Client: The site I want to bind, on a DinB-like domain-containing protein from Bacteroidota, puts a cluster of histidines beside acidic side chains and a hydrophobic patch. A binder has to cover that surface while compensating the polar groups for the water they lose.

The target: MDNFIQDFEVLIAAFPSELSAIDTIAFSAKPVPERWSKKEILGHLIDSAMTNYLRFIRAQSEENPQIFYTQDDFCENANYQQSETKQLLDLWLALNKQLLFLFKTLITKSLTMRKCNDLTLAFLMEDYVAHLNHHRQQILS

My starting minibinder, 75 residues long: SLPEELAREAIEVIKPDPQEGPYLVNRLEQFLRRAPGMSEAEAAEGLVDLLRADAMKVHDPEARRQIRELLAAAQ

This is the structural model for those sequences.
Amino acid sequence: MDNFIQDFEVLIAAFPSELSAIDTIAFSAKPVPERWSKKEILGHLIDSAMTNYLRFIRAQSEENPQIFYTQDDFCENANYQQSETKQLLDLWLALNKQLLFLFKTLITKSLTMRKCNDLTLAFLMEDYVAHLNHHRQQILS
Amino acid sequence: SLPEELAREAIEVIKPDPQEGPYLVNRLEQFLRRAPGMSEAEAAEGLVDLLRADAMKVHDPEARRQIRELLAAAQ
Repeated sequence: MDNFIQDFEVLIAAFPSELSAIDTIAFSAKPVPERWSKKEILGHLIDSAMTNYLRFIRAQSEENPQIFYTQDDFCENANYQQSETKQLLDLWLALNKQLLFLFKTLITKSLTMRKCNDLTLAFLMEDYVAHLNHHRQQILS
Repeated sequence: SLPEELAREAIEVIKPDPQEGPYLVNRLEQFLRRAPGMSEAEAAEGLVDLLRADAMKVHDPEARRQIRELLAAAQ
């Protein structure tokens, strides 16, 4: 369970440098029009961070809130492909630093058995970090 | 067992998803490795959690519909 907190800490520390090392043309390139670029995948990680932040906040007060989003709509409407890469990286980093703090707070307060989307916050935290690492590997491949 | 059969069906539904497929399949394969050591009730609960997470992440509406059918069968 708590191993994902250490994984998250390591990921937050390492990923900004890993992203900065990617060739700018390769970062924005779409493999085909219907597949996400690496830049759009970073945008998806921002969407995931924002949506999950709301889940972890609202579940502390609301009983089992139902909070969903449409990934493709968010990616298209946010226009990540045309955004400044540094701006996206800064946002990703800030959101994830705050999420890490919030995860530790929820564990300390013993609130991880509360639910959102019919799943415990403990499940959602571990799933969030594993999903983030999946897309990190996708970007770095 | 029924949870194991449903997990295998879910893998086939999710596998074509180009963004999330590898992640979601890996989580179900890990479940299948652990399931023999679980009671049927424990396996069903674990699968229900995974299918709920899958439904939030798959891109294709038809795949999502099929995952929800498998979720209902697991409950």

Consultant: All structures here are computed, so every effect on binding is a prediction, not a measurement. Each variant edits the binder and is compared with the template, the best design so far.

Client: Binder Arg27, in helix 2, forms salt bridges with target Glu126 and Asp127. Does Arg27→Lys push affinity up or down?

Consultant: Down, by prediction. Lysine keeps only the Asp127 bridge, and binder Gln19 loses its hydrogen bonds to the target. Arginine's broad guanidinium group probably spans neighbouring acids better, and it stays.

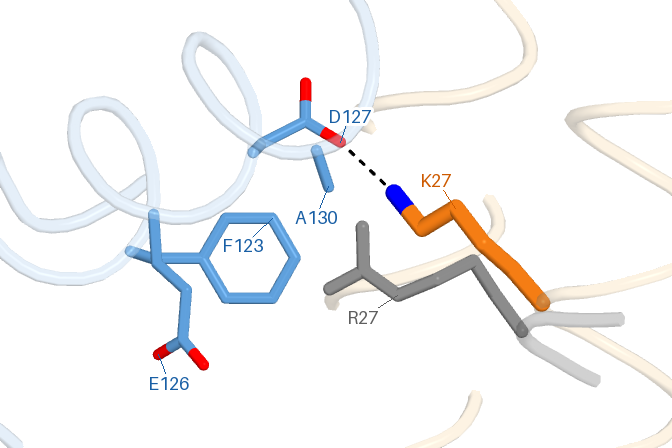
Arg27→Lys beside target Glu126 and Asp127, with the old side chain gray, the new one orange and target residues blue. The close-ups each come from a single predicted structure, whose polar contacts are dashed; the text follows the consensus of the predictions, so the two can differ.

Client: Binder Gln19, in a loop, rests against target Trp36 and hydrogen-bonds to Gln138 and, through its own backbone, His134. What is the expected effect of Gln19→Glu?

Consultant: It is expected to enhance binding. Glutamate keeps those contacts, adding a salt bridge to target Arg35 and a hydrogen bond to the Trp36 backbone. Its charge seems to suit this target loop, and Glu19 enters the template.

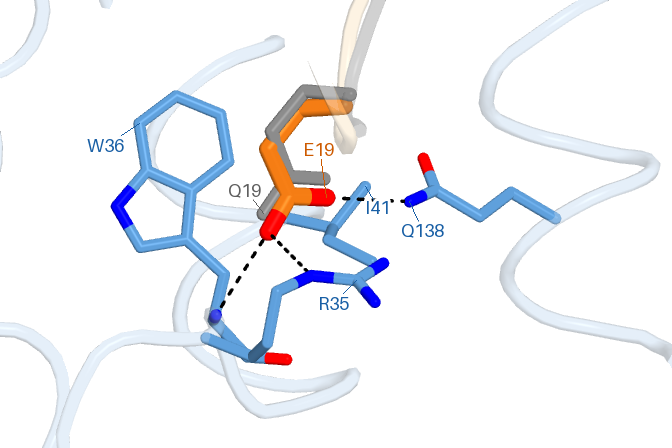
Gln19→Glu with target Arg35, Trp36 and Gln138.

Client: Binder Tyr23 hydrogen-bonds to target Asp127 and lies against Ala130, His131 and His134. Binder Ala53 touches target Phe123, and binder His59 meets target Trp36, Gln71 and Asp72. Is Tyr23→Arg/Ala53→Glu/His59→Tyr expected to increase affinity?

Consultant: No, a large decrease is expected. The variant cannot be placed reliably on the target, and with three contact points altered together, no single edit takes the blame.

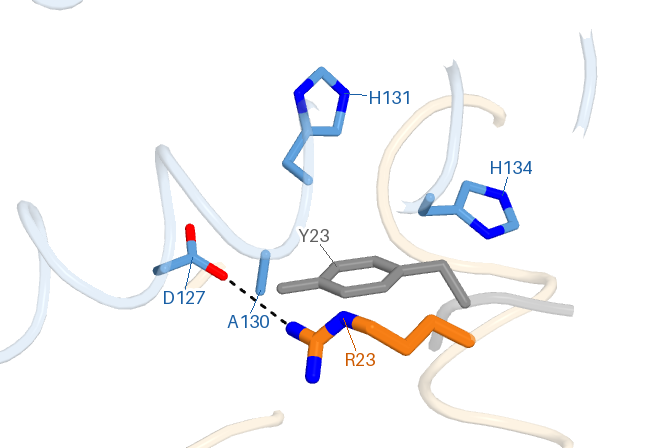
Tyr23→Arg with target Asp127, Ala130, His131 and His134.

Client: Binder Glu19 pairs with target Arg35. In helix 3, binder Asp49 touches target Leu119 and Phe123, and binder Arg52 touches target Asp118 and Leu119. Does Glu19→Asp/Asp49→Ser/Arg52→Pro reduce the binder's hold?

Consultant: Yes, the predicted hold is greatly reduced, and no dependable bound arrangement emerges. Proline lacks the amide hydrogen a helix needs and may distort helix 3, though the two shortened side chains could also matter.

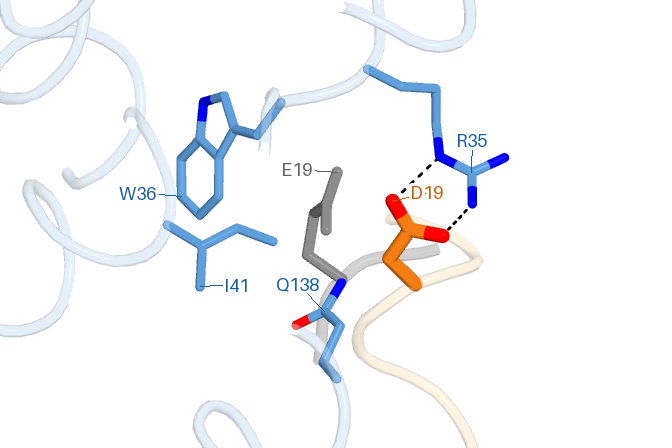
Glu19→Asp near target Arg35, Trp36 and Gln138.

Client: Binder Tyr23, in helix 2, bonds to both the side chain and backbone of target Asp127. Summarise the consequence of Tyr23→Thr alone.

Consultant: Sharply reduced binding is predicted, with the binder's position left uncertain. Threonine has a hydroxyl too, but is presumably too short to deliver it to Asp127 or to cover the target's histidines.

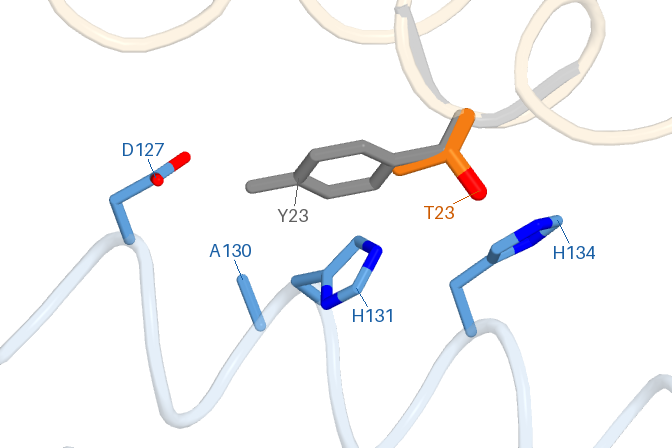
Tyr23→Thr, laid onto the template's pose, with target Asp127, His131 and His134.

Client: Binder Glu20, in the loop, hydrogen-bonds to target His44, His131 and His135. What's the verdict on Glu20→Asn?

Consultant: Unfavourable, with much weaker predicted binding. Asparagine reaches only His135, and binder Tyr23 and His59 also lose some hydrogen bonding. A shorter, neutral side chain appears unable to engage the whole histidine cluster.

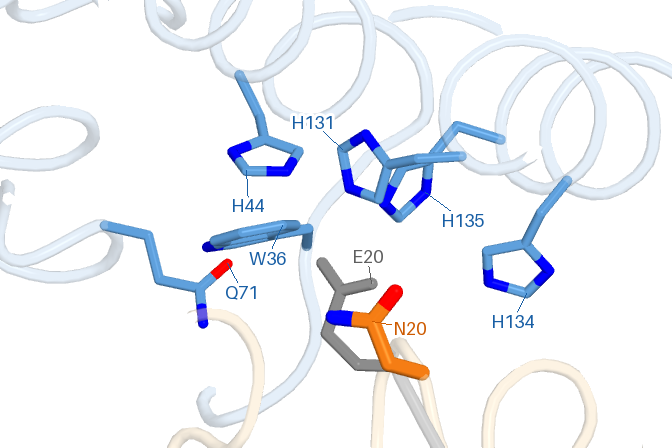
Glu20→Asn among target His44, His131 and His135.

Client: At those same histidines, does Glu20→Asp move affinity up or down?

Consultant: Down in the prediction, though less steeply. Aspartate likewise bonds only to target His135. Comparing it with asparagine suggests that charge helps, while glutamate's extra methylene supplies the reach. Glu20 stays.

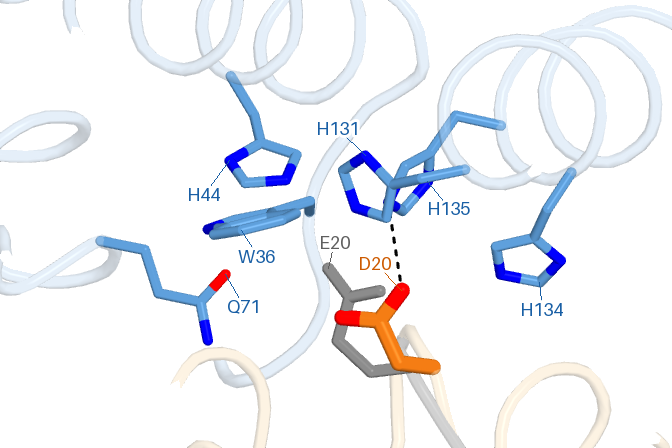
Glu20→Asp among target His44, His131 and His135.

Client: Binder Pro18 leans on target Arg35, while binder Tyr23 and Arg27 both engage target Asp127. What should I expect from Pro18→Tyr/Tyr23→Leu/Arg27→Tyr?

Consultant: It is expected to diminish binding greatly, and there is no trustworthy complex to inspect. Removing two partners of Asp127 is a plausible cause, but the edits cannot be separated.

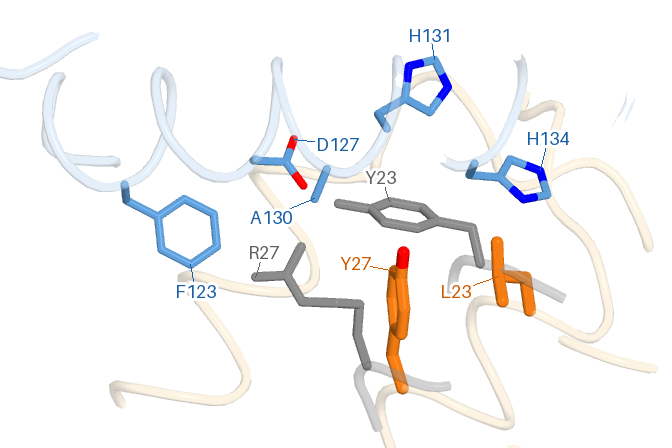
Tyr23→Leu/Arg27→Tyr, laid onto the template's pose, with target Phe123, Asp127 and His131.

Client: The ring of binder Tyr23 covers target Ala130, His131 and His134. Is Tyr23→Gln expected to increase affinity?

Consultant: No, a decrease is expected. Glutamine touches only His134, with no bonds to target Asp127, and binder His59 loses its bond to target Gln71. Glutamine's length may preserve a foothold, but it seems a poor substitute for the ring.

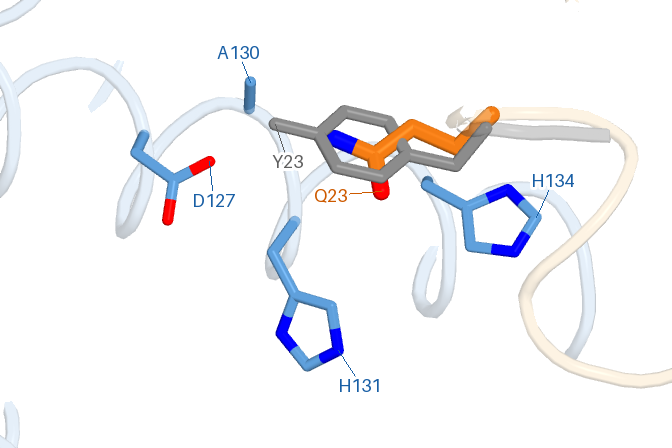
Tyr23→Gln with target Asp127, Ala130, His131 and His134.

Client: Binder Met56, in helix 3, nestles against target Phe68 and Asn117. Does Met56→Ile loosen the hold?

Consultant: Yes, the modelled hold is reduced. Isoleucine keeps Phe68 but loses Asn117, amid mixed gains and losses elsewhere. Methionine's longer, unbranched chain probably fits this patch better.

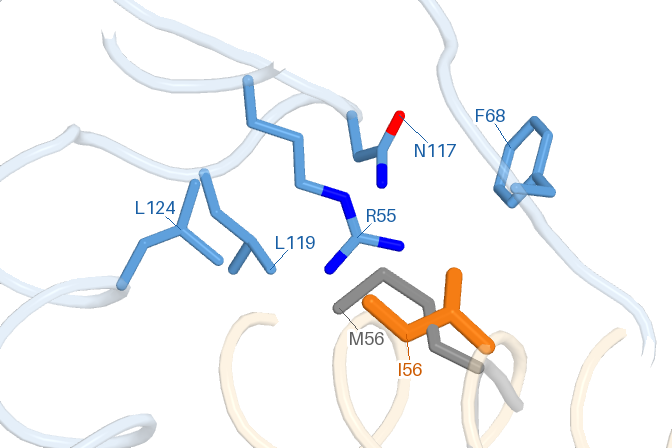
Met56→Ile with target Phe68, Asn117 and Leu119.

Client: Binder His59, in a loop, touches target Trp36 and hydrogen-bonds to Gln71 and Asp72. Summarise the consequence of His59→Asp.

Consultant: Enhanced binding is predicted. Aspartate leaves Trp36, sits against target Thr70 and Gln71, and bonds to the backbone of Gln71 and Asp72. Binder Glu20 also gains a bond to Gln71. Backbone amides are good partners for a carboxylate, which apparently outweighs the like charge of Asp72 nearby. Asp59 joins Glu19 in the template.

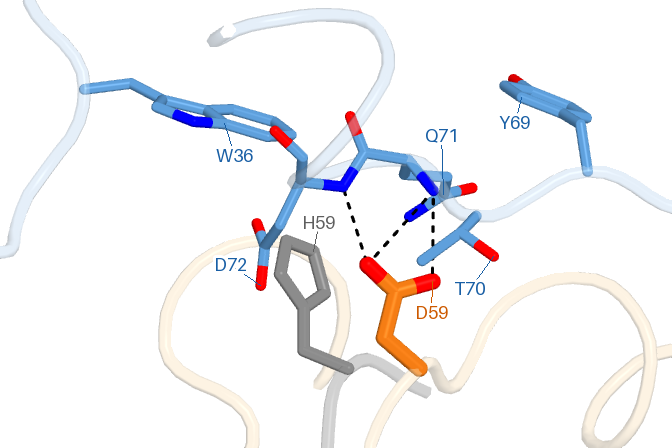
His59→Asp with target Trp36, Thr70, Gln71 and Asp72.

Client: In this template, binder Tyr23 still spans target Asp127, Ala130, His131 and His134. What's the verdict on Tyr23→Asn?

Consultant: Unfavourable: computed binding is far weaker, and the binder finds no convincing placement. Like threonine, asparagine is probably too short to keep even glutamine's foothold.

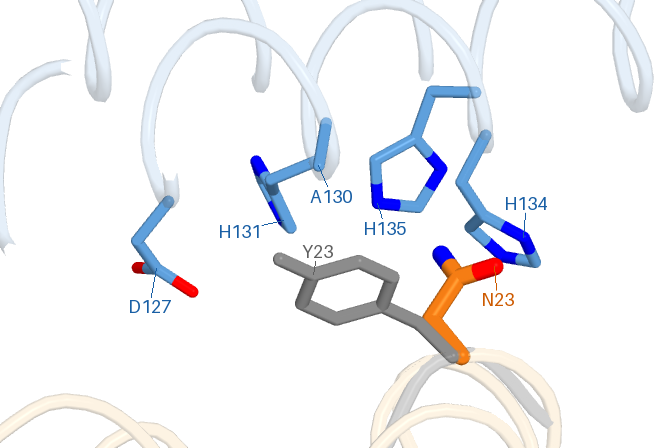
Tyr23→Asn, laid onto the template's pose, with target Asp127, His131 and His134.

Client: Binder Met56 now touches target Leu119 and Leu124 as well as Phe68 and Asn117. Does Met56→Trp send affinity up or down?

Consultant: Down, as modelled. Tryptophan keeps Phe68 but trades the rest for target Tyr69 and Gln71. Binder Glu19 and Glu20 lose some hydrogen bonding, and binder Asp54 comes close to the like-charged target Asp127. The rigid ring may be too bulky for methionine's niche.

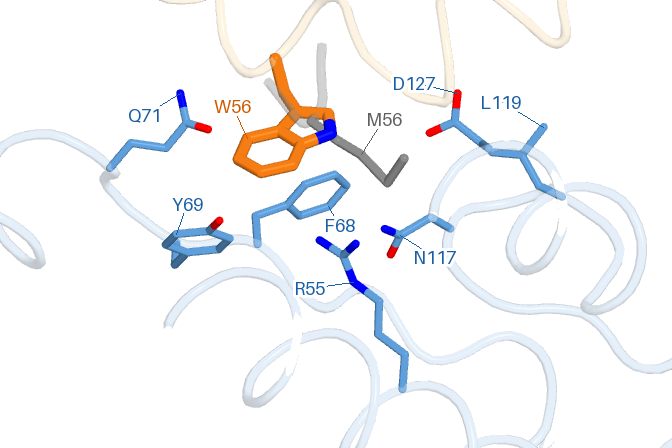
Met56→Trp with target Phe68, Tyr69, Gln71 and Asn117.

Client: Binder Arg52 lies along target Asp118 and Leu119 and bonds to the Asp118 backbone. What is the expected effect of Arg52→His?

Consultant: Essentially no effect is expected. Histidine loses the hydrogen bond but touches both residues, suggesting that this bond adds little. The template keeps arginine.

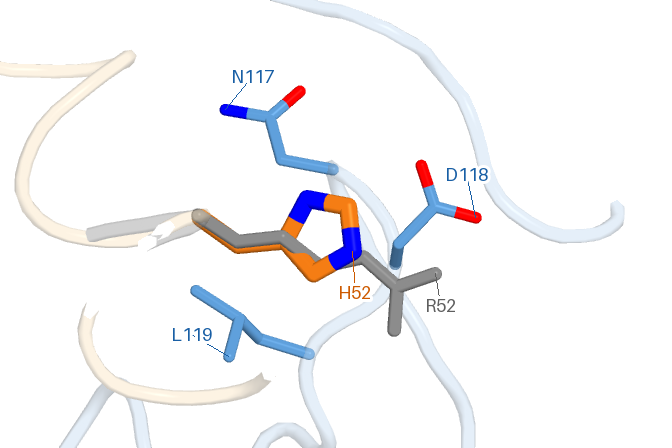
Arg52→His beside target Asn117, Asp118 and Leu119.

Client: Binder Lys57, in helix 3, forms a salt bridge with target Asp127, touches His131 and bonds through its backbone to Gln71. Is Lys57→Leu expected to raise affinity?

Consultant: No, a large drop is expected. Leucine makes no lasting contact with the target, and binder Glu20 and Arg27 lose contacts too. Lysine's length and charge likely help compensate Asp127 and steady its neighbours.

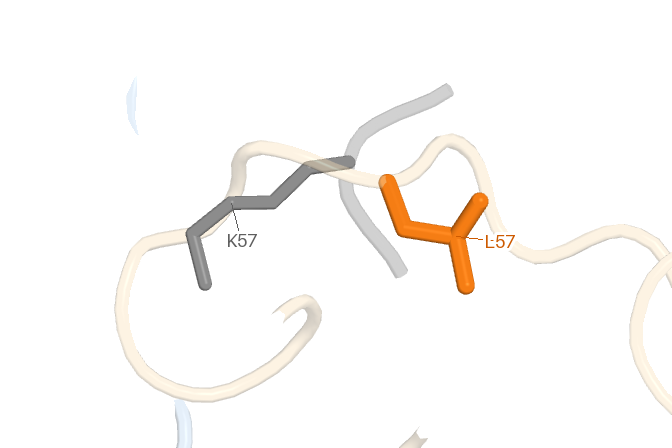
Lys57→Leu, with the template binder laid onto the variant's pose and no target residues drawn.

Client: Binder Glu20 engages the target's histidine cluster, Tyr23 its Asp127, and Met56 its Phe68 patch. Does Glu20→Thr/Tyr23→Phe/Met56→Leu reduce the hold?

Consultant: Yes, the predicted hold is much reduced. Threonine only grazes target Gln71 and His135. Phenylalanine keeps the ring contacts but has no hydroxyl for Asp127, and leucine misses target Leu119 and Leu124. Each loss could contribute.

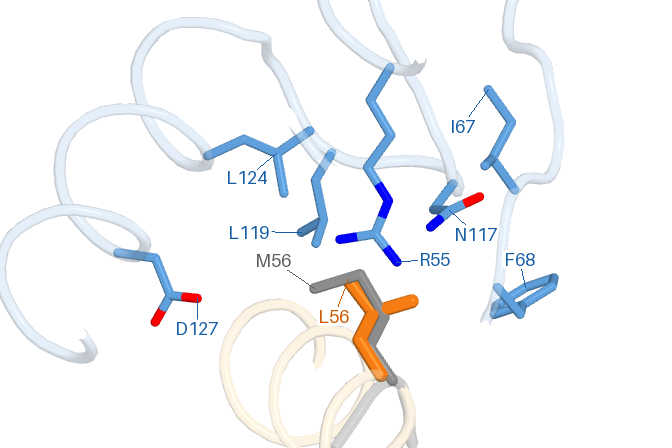
Met56→Leu with target Phe68, Asn117, Leu119 and Leu124.

Client: Binder Glu19 contacts target Arg35, Trp36 and Gln138, while binder Asp54 and Ala55, in helix 3, have no consistent target partners. Summarise the consequence of Glu19→Gln/Asp54→Ala/Ala55→Leu.

Consultant: Enhanced binding is predicted, and all three edits are carried forward. Gln19 gives up Arg35 and Gln138, stays against Trp36 and bonds to the backbone of target Glu34. Leu55 just brushes target Phe68, and binder Met56 gains contact with target Arg55.

These contacts don't clearly explain the gain, especially as glutamate was favoured at position 19 when changed alone. Ala54 might stabilise the helix or ease repulsion from target Asp127, but no variant isolates it.

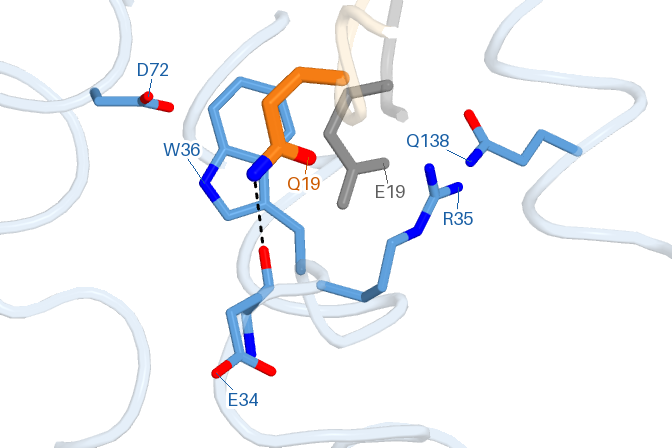
Glu19→Gln with target Glu34, Arg35 and Trp36.

Client: Which design is best overall?

Consultant: That variant, which is predicted to bind far better than the start. With glutamine back at position 19, it differs by Asp54→Ala/Ala55→Leu/His59→Asp.

Its sequence: SLPEELAREAIEVIKPDPQEGPYLVNRLEQFLRRAPGMSEAEAAEGLVDLLRAALMKVDDPEARRQIRELLAAAQ

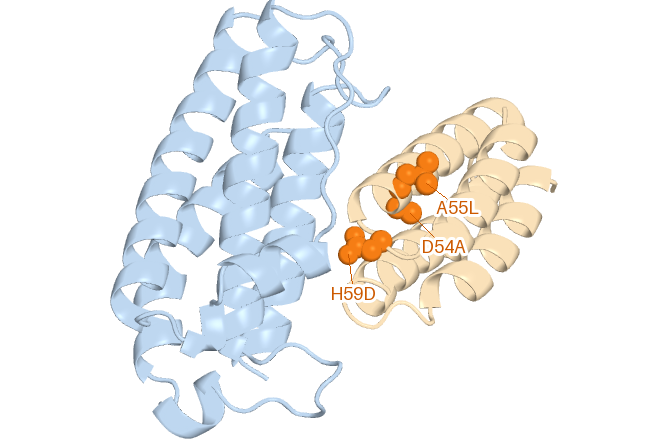
The final complex, with the target pale blue, the binder pale orange and side chains that differ from the start as orange spheres.

Client: What does this target want from a binder?

Consultant: The predictions favour three polar anchors on the binder. Glu20 offers a long acid to target His44, His131 and His135. Tyr23 lays a ring on the target helix and gives its hydroxyl to target Asp127, while Lys57 brings that same acid a positive charge.

Around them, they favour binder Arg27 across target Glu126 and Asp127, flexible Met56 in the target's Phe68 patch, and Asp59 against the target backbone at Gln71 and Asp72. Binder position 52 accepts arginine or histidine. Position 19 can carry glutamate or glutamine, and Ala54 and Leu55 are supported only in combination with the latter.

They argue against shortening the side chains at binder positions 20 and 23, replacing the charged lysine at 57 with leucine, or putting branched or bulky residues at 56. Proline in helix 3 is suspect too, though it never appears alone. Keeping the charge, as Glu20→Asp and Arg27→Lys do, seems insufficient here without the reach and shape to meet several partners at once.